Side-chain swaps in a nanobody against a phage tail protein

Target, a phage tail protein (possibly one domain of it): MSQTQIQSLTAFFKENVPPRAMKSFDSVLDEMKFIPAAKDYGLGQYRQAVIRYDAVLSWERFPYRLCPPQLLMSLLAAWLDDADRELLDEVGLSEAEPDWDVSVEDEEVATVVLTVPMVEELVIRQDENGAIPWRGERWSLVEPEIWTALTASIYSVDEAGAPVGDSE

Starting nanobody binder (both chains are numbered sequentially, not by an antibody scheme): QVQLVETGGGLVQPGGSLKLSCAASGSNLSNLNTGWYRQAPGKQRELVATMNRQGETDSEDSVKGRFTISRDNAKNTVYLQMNSLKPEDTAVYYCNARDFVKGIVYYWGQGTQVTVSS

Predicted structure:
């Protein structure tokens, strides 16, 4: 099961940023848009659209004297270099750039906010047991599911003991 | 426009407790990072406790174990439970909310006075 782009970037930061700098980390989706971009992939698979959204990642009380903010920027650069840009080019979003906003809170900590434009394909597959009725047939979603991205954002910030990515 | 109104301040003896409330209007607090700050006379405003949009909390070492931030989404209200109060906790307490979706925007309440003295 592949991850959404926001899940991938979130996991990447969690793995590579010192834990004390991640205490007030949060990621959310914003400005979700449905872009008509139909494409027949054959073999019973069909792209209905491209879903564009902004991933908004925030660090409050980021300890910039102990963890350089440039680490966050370098990690993003590395993640972007590995990212597939073909879909961005296809929907005319190749010029969309990440945005950084930094506000010093005091001599020890700052607020850092990163906004990254992201795209996902909305693909369906013929499936007799699928939840989607279309053109007289039944279809199911193909990975990754956008709803899973919203759920991961909620669960990755452990609230009252909710497990991250686990059953119970 | 987000508006924040603090209540619950007052005079209390050392060792006592108070619960501050911050009622919000204009946005759901579940979409905002929230927190409590305080400012003693002649001092800089300082952070006391924070809560992110997911409900995770943190607090300053000087109040850790004594102060607890919490949120009631149904009432759109964030709280600060203050226990084992000391004279050095005397300050004006401010509720704060931060919105990071379209840049960094801060909202402040007017503050409520907490005085800890015999």
């Amino acid at each position: 099961m592949s991850q959404t782009q926001i899940q991938s970037l979130t996991a990447f930061f969690k793995e590579n940023v010192p834990p004390r700098a991640m205490k007030s980390f949060d990621s959310v989706l914003d400005e979700m848009k449905f872009i008509p971009a139909a494409k027949d992939y054959g073999l019973g698979q069909y792209r209905q659209a491209v879903i564009r959204y902004d991933a908004v990642l925030s660090w409050e009380r980021f300890p910039y004297r102990l963890c350089p903010p440039q680490l966050l920027m370098s990690l993003l650069a590395a993640w972007l270099d590995d990212a597939d840009r073909e879909l961005l080019d296809e929907v005319g979003l190749s010029e969309a750039e990440p945005d950084w906003d930094v506000s010093v809170e005091d001599e020890e900590v700052a607020t850092v906010v990163l906004t990254v434009p992201m795209v996902e394909e909305l693909v369906i597959r013929q499936d007799e047991n699928g939840a989607i009725p279309w053109r007289g047939e039944r279809w199911s979603l193909v990975e990754p599911e956008i709803w899973t991205a919203l759920t991961a954002s909620i669960y990755s910030v452990d609230e009252a003991g909710a497990p991250v990515g686990d059953s119970e | 426009q987000v508006q924040l109104v603090e209540t619950g301040g007052g005079l209390v003896q050392p060792g006592g407790s108070l619960k501050l409330s911050c009622a919000a209007s204009g946005s759901n607090l579940s979409n905002l990072n929230t927190g409590w700050y305080r400012q003693a006379p002649g001092k800089q405003r300082e952070l006391v406790a924070t809560m992110n949009r997911q409900g995770e909390t943190d607090s300053e070492d000087s109040v850790k174990g004594r102060f607890t931030i919490s949120r009631d989404n149904a009432k759109n209200t964030v709280y600060l439970q203050m226990n084992s109060l000391k004279p050095e906790d005397t300050a004006v307490y401010y509720c704060n909310a931060r919105d990071f979706v379209k840049g960094i925007v801060y909202y402040w309440g007017q503050g409520t006075q907490v005085t800890v003295s015999s």

All structures and outcomes here were computed rather than measured, so every statement about binding is a prediction.

1. The swap E56Y, in the binder's CDR2, improved the modelled interface. The glutamate had only grazed target K23, F25 and V157, whereas the tyrosine packed against K23 and S24 in a target loop. The pose shifted, and binder N52 gained a hydrogen bond to the backbone of target S24. A broad aromatic ring probably made better use of this surface than a flexible, charged side chain. This variant became the running best.

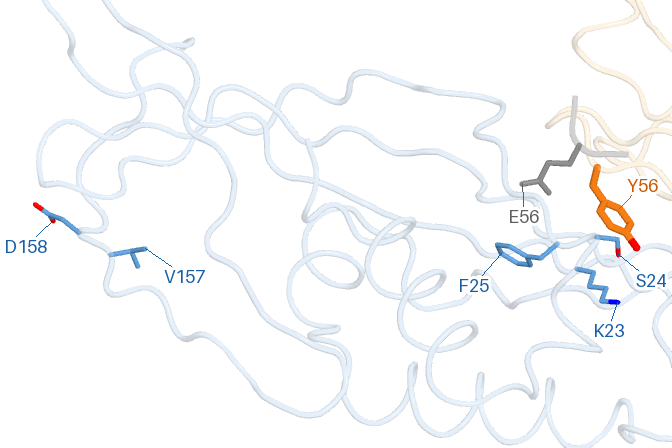
E56Y near target K23, S24 and F25, with the old side chain in gray, the new one in orange and target residues in blue. Throughout, dashed lines are the polar contacts of just the one model drawn; the text goes by what most predictions agree on, which may be fewer bonds.

2. With D58E in CDR2 and V101R in CDR3, the modelled interface improved. Binder E58 kept the aspartate's salt bridge to target R61, though not its packing. Binder V101 had packed on target D30 alone, and the longer arginine reached V28 as well. As the pose moved, binder I104 gained packing on target V102 and S103, and binder Y106 formed a hydrogen bond to target T111. Binder K102, meanwhile, lost its salt bridges to target D30 and E31. The wider packing may have outweighed that loss, but neither swap was tried alone. Both were carried forward.

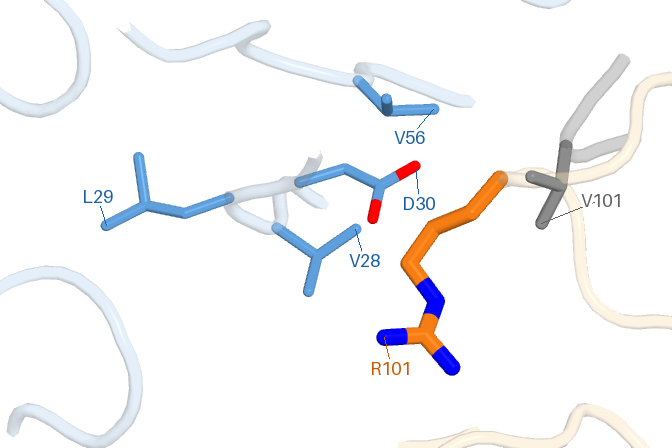
V101R with target V28, L29, D30 and V56.

3. R53P, in CDR2, made the modelled interface deteriorate. The arginine had formed a salt bridge with target D26, donated a hydrogen bond to the backbone of S27 and packed on V28. Proline merely packed on D26. In the shifted pose, binder N52 gained a hydrogen bond to the backbone of target F25, but binder Y106 lost its bond to target T111. Proline restricts the backbone and has no amide hydrogen to donate, which may suit it poorly to a loop lying against a target strand. The running best was unchanged.

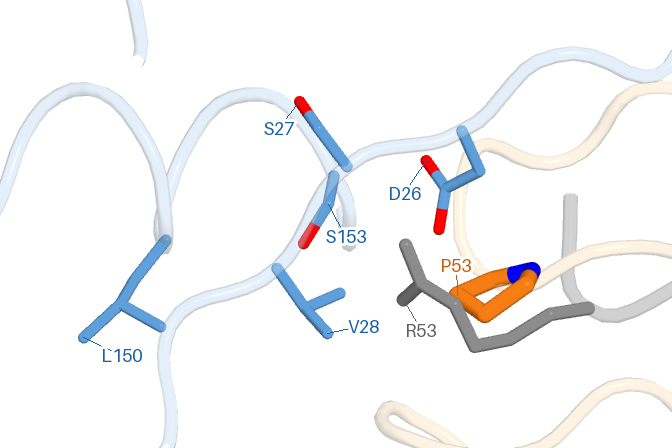
R53P with target D26, S27 and V28.

4. R53Q, at the same position, improved the modelled interface. Glutamine also gave up the arginine's contacts, and the bond from binder Y106 to target T111 again disappeared. However, Q53 packed on target D26 and hydrogen-bonded to it through the backbone. With the change of pose, binder N52 gained packing and a hydrogen bond on D26, and binder Q54 added a backbone hydrogen bond to it. The salt bridge was evidently dispensable, and the contrast with proline suggested that what mattered was letting the whole loop bond around D26. The swap joined the running best.

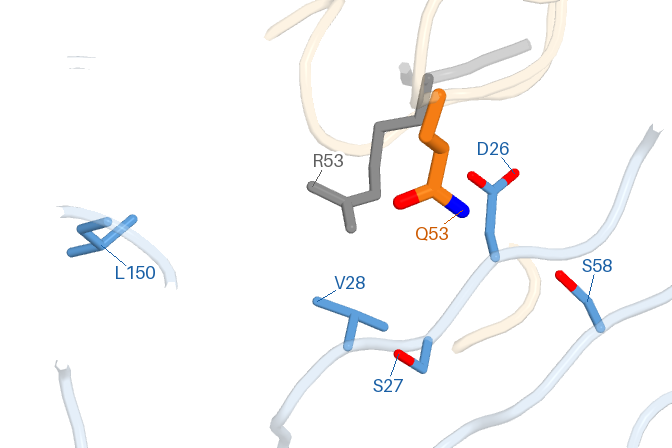
R53Q with target D26, S27 and V28.

5. When F100N and Y106F were made together in CDR3, the modelled interface deteriorated sharply. The variant could not be placed reliably on the target, so its contacts were unknown. Binder F100 had covered target S58, E60, T111 and V113, while binder Y106 had only brushed target E60 and T111. Replacing a well-packed ring with a small polar amide was a plausible cause, although the loss of the tyrosine hydroxyl could also have contributed. Neither swap was kept.

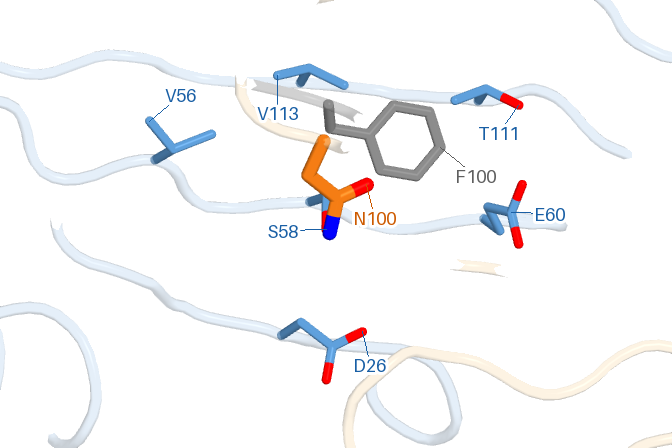
F100N, with the variant laid onto the earlier design's pose, near target S58, E60, T111 and V113.

6. The CDR1 swap N31Y improved the modelled interface. The asparagine had made no lasting contact with the target, but the tyrosine packed on target V28, which binder R101 also touched. The pose adjusted, and the likely benefit was that a large ring could cover a hydrophobic side chain that the short amide had not engaged. This variant took over as the running best.

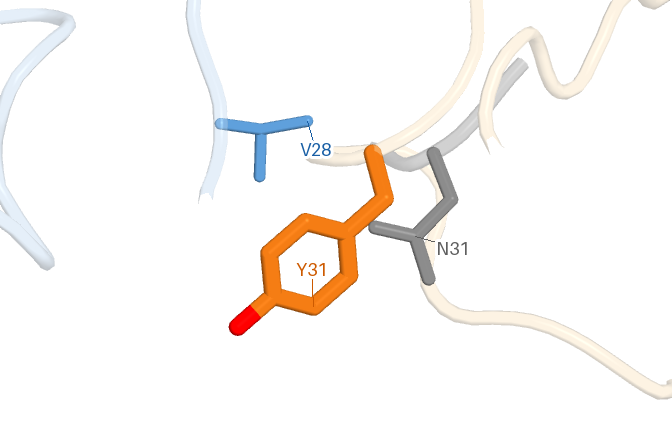
N31Y with target V28.

7. Pairing F100L with I104Y in CDR3 caused a large deterioration in the modelled interface. The contacts were extensively rearranged. Binder L100 lay on target D26 and V28, while binder Y104 took over the phenylalanine's former patch of S58, E60, T111 and V113 and hydrogen-bonded to target E60. The isoleucine's packing on target D101, V102 and S103 was gone. Binder N33 gained a hydrogen bond to target D26, but binder R101 lost contact with target V28. CDR3 appeared to have slid to a less favorable position, though the blame could not be assigned to either swap. Both were discarded.

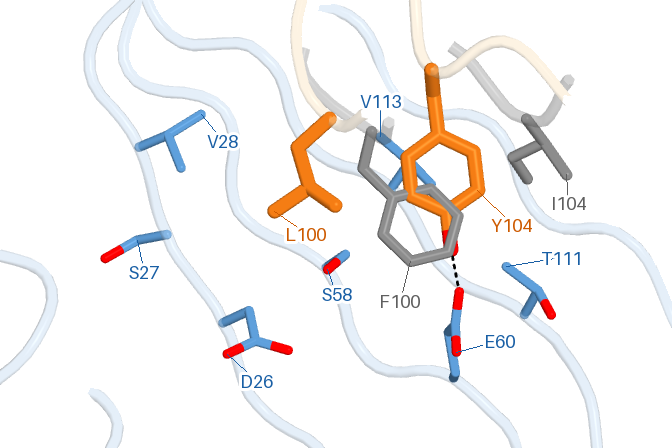
I104Y and F100L, with the old binder laid onto the new pose, near target D26, V28, S58, E60, T111 and V113.

8. With Y56Q in CDR2, the modelled interface deteriorated greatly. The tyrosine's packing on target K23 and S24 gave way to a glutamine contact with target P163. The accompanying shift separated binder Y31 from target V28, removed the packing of binder N33 on target E60, and broke the bond from binder N52 to the backbone of target S24. Binder Y106 regained its hydrogen bond to target T111, which did not compensate. Since both glutamate and glutamine fared worse than tyrosine here, the ring probably helped to hold the whole pose. The running best retained Y56.

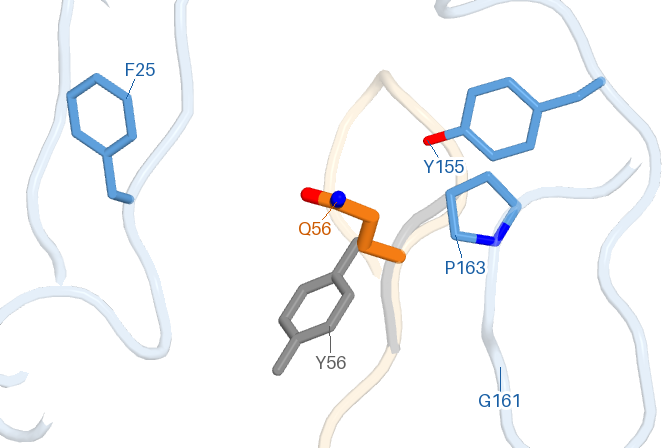
Y56Q, with the old binder laid onto the new pose, near target F25, Y155, G161 and P163.

9. R98H, in CDR3, brought a steep deterioration in the modelled interface. The arginine had formed a salt bridge with target E60, and with histidine no dependable pose emerged. Histidine is shorter and mostly uncharged at neutral pH, so it probably could not sustain that pairing. Unlike the salt bridge at binder position 53, this one appeared important, and R98 stayed.

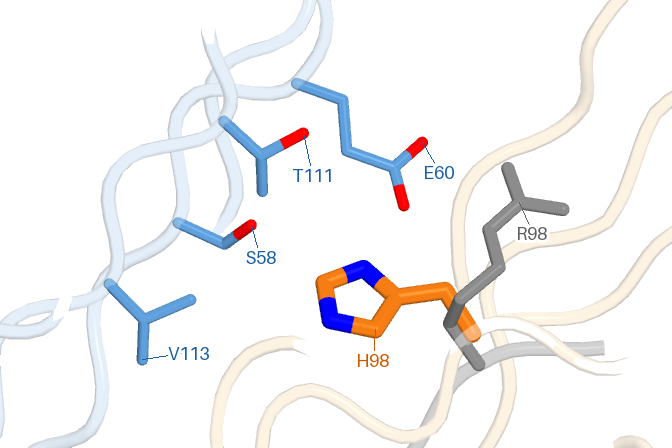
R98H with target S58, E60, T111 and V113.

10. After the CDR3 swap G103L, the modelled interface deteriorated severely. The glycine had only skimmed target D101, and the leucine found no steady partner. The pose moved, and the neighboring binder I104 lost its packing on target V102 and V113. Glycine permits backbone angles that other residues adopt poorly, so it may have been shaping the loop to present I104. The swap was dropped.

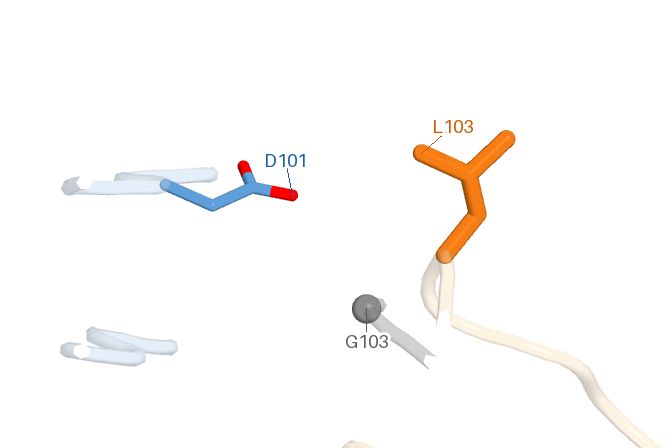
G103L with target D101.

11. Q54S, in CDR2, left the modelled interface essentially unchanged. The glutamine had hydrogen-bonded to the backbone of target F25 and had a backbone hydrogen bond with target D26. In a shifted pose, serine kept the latter and exchanged the F25 bond for a second one to D26. One polar contact seemed to substitute for another, and the running best kept Q54.

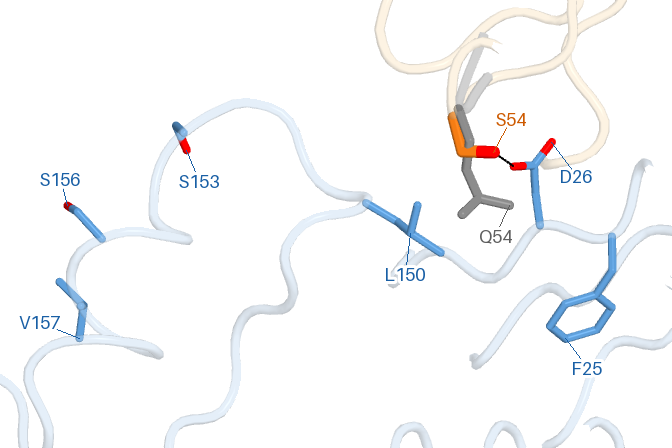
Q54S with target F25 and D26.

12. The modelled interface held about steady with F100Y in CDR3. Although the pose moved, the tyrosine covered the same target residues as the phenylalanine, S58, E60, T111 and V113, and added a hydrogen bond to E60. That bond brought no clear gain, perhaps because it only repaid the cost of taking the hydroxyl out of water. F100 remained in the running best.

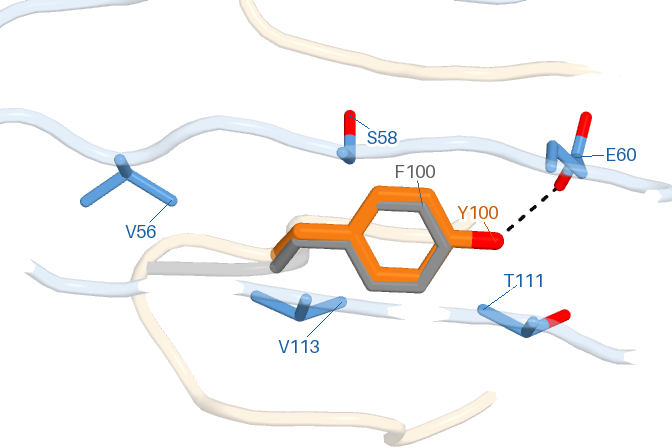
F100Y with target S58, E60, T111 and V113.

13. Combining Q54L in CDR2 with Y106F in CDR3 made the modelled interface deteriorate drastically. No trustworthy pose was obtained. Leucine could not offer the side-chain hydrogen bonding available to glutamine or serine near target F25 and D26. Binder Y106 had only lightly touched target T111, yet Y106F was also present in variant 5, which likewise lacked a reliable pose. Either swap, or both, could have been responsible, and neither was kept.

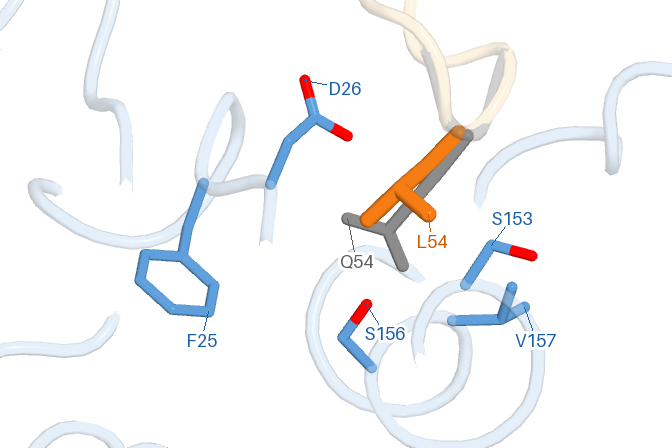
Q54L, with the variant laid onto the earlier design's pose, near target F25, D26 and S156.

14. G55D in CDR2, together with F100Y in CDR3, made little difference to the modelled interface. The pose shifted, but neither glycine nor aspartate at binder position 55 made steady contact with the target. Binder Y100 repeated the packing and the hydrogen bond to target E60 seen in variant 12. As F100Y alone had been neutral, G55D appeared to be tolerated too. The running best stood.

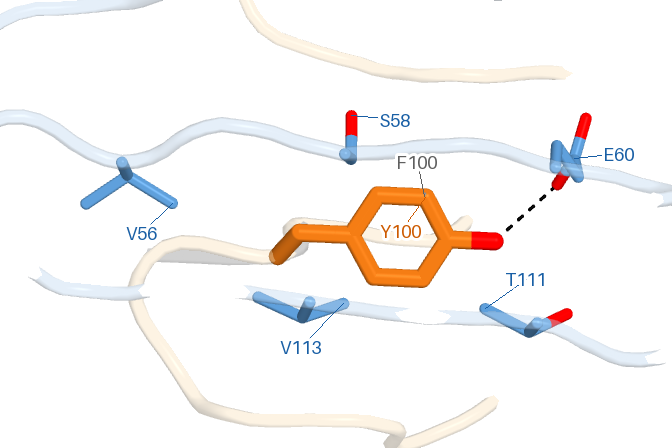
F100Y, as modelled in variant 14, with target S58, E60, T111 and V113.

15. On making Y106L in CDR3, the modelled interface deteriorated. The tyrosine's faint contact with target T111 vanished, the leucine made no stable contact of its own, and the pose shifted. So small a change in contacts did not explain the outcome, although the tyrosine may have supported the shape of the loop. The swap was not adopted.

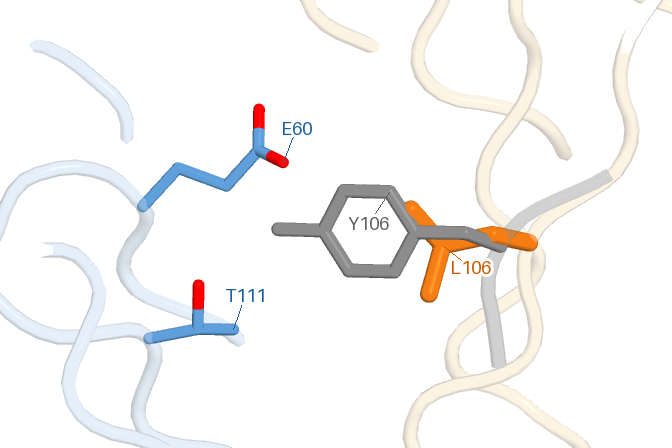
Y106L with target E60 and T111.

The best design overall was variant 6, carrying N31Y, R53Q, E56Y, D58E and V101R. Its modelled interface was greatly improved over the start and was predicted with confidence.

Final sequence: QVQLVETGGGLVQPGGSLKLSCAASGSNLSYLNTGWYRQAPGKQRELVATMNQQGYTESEDSVKGRFTISRDNAKNTVYLQMNSLKPEDTAVYYCNARDFRKGIVYYWGQGTQVTVSS

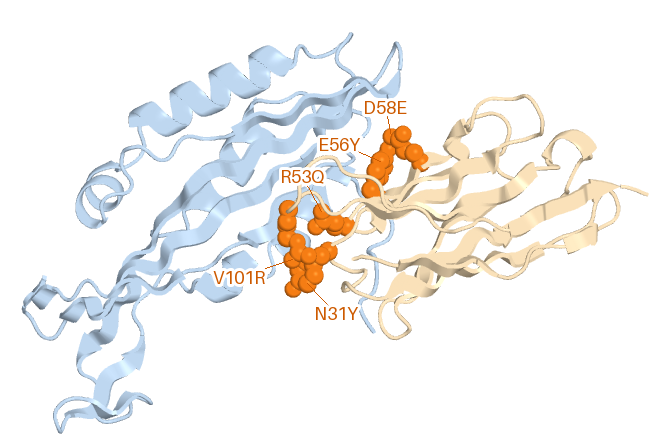
The final complex, with the target in pale blue, the binder in pale orange and the side chains that differ from the start as orange spheres.

Against this target, the predictions favored a combination of aromatic packing and well-placed polar contacts. In CDR3, they favored phenylalanine or tyrosine at binder position 100 over target S58, E60, T111 and V113, with binder I104 alongside on target D101 to S103, T111 and V113. Target E60 was well served by the long, positive side chain of binder R98, with binder N33 adding a hydrogen bond. In CDR2, the preference was for neutral polar residues at binder positions 52 to 54, bonding to target S24 to D26, with glutamine or serine acceptable at 54. Tyrosines were favored at binder position 56, against target K23 and S24, and at 31, against target V28. Binder E58, paired with target R61, and binder R101, on target V28 and D30, were supported only as a pair.

The predictions argued against proline at binder position 53, glutamate or glutamine at 56, and histidine at 98, as well as the combinations F100N with Y106F, F100L with I104Y, and Q54L with Y106F. They also favored leaving binder G103 and Y106 alone, since leucine at either position harmed the modelled interface even though the original residues scarcely met the target.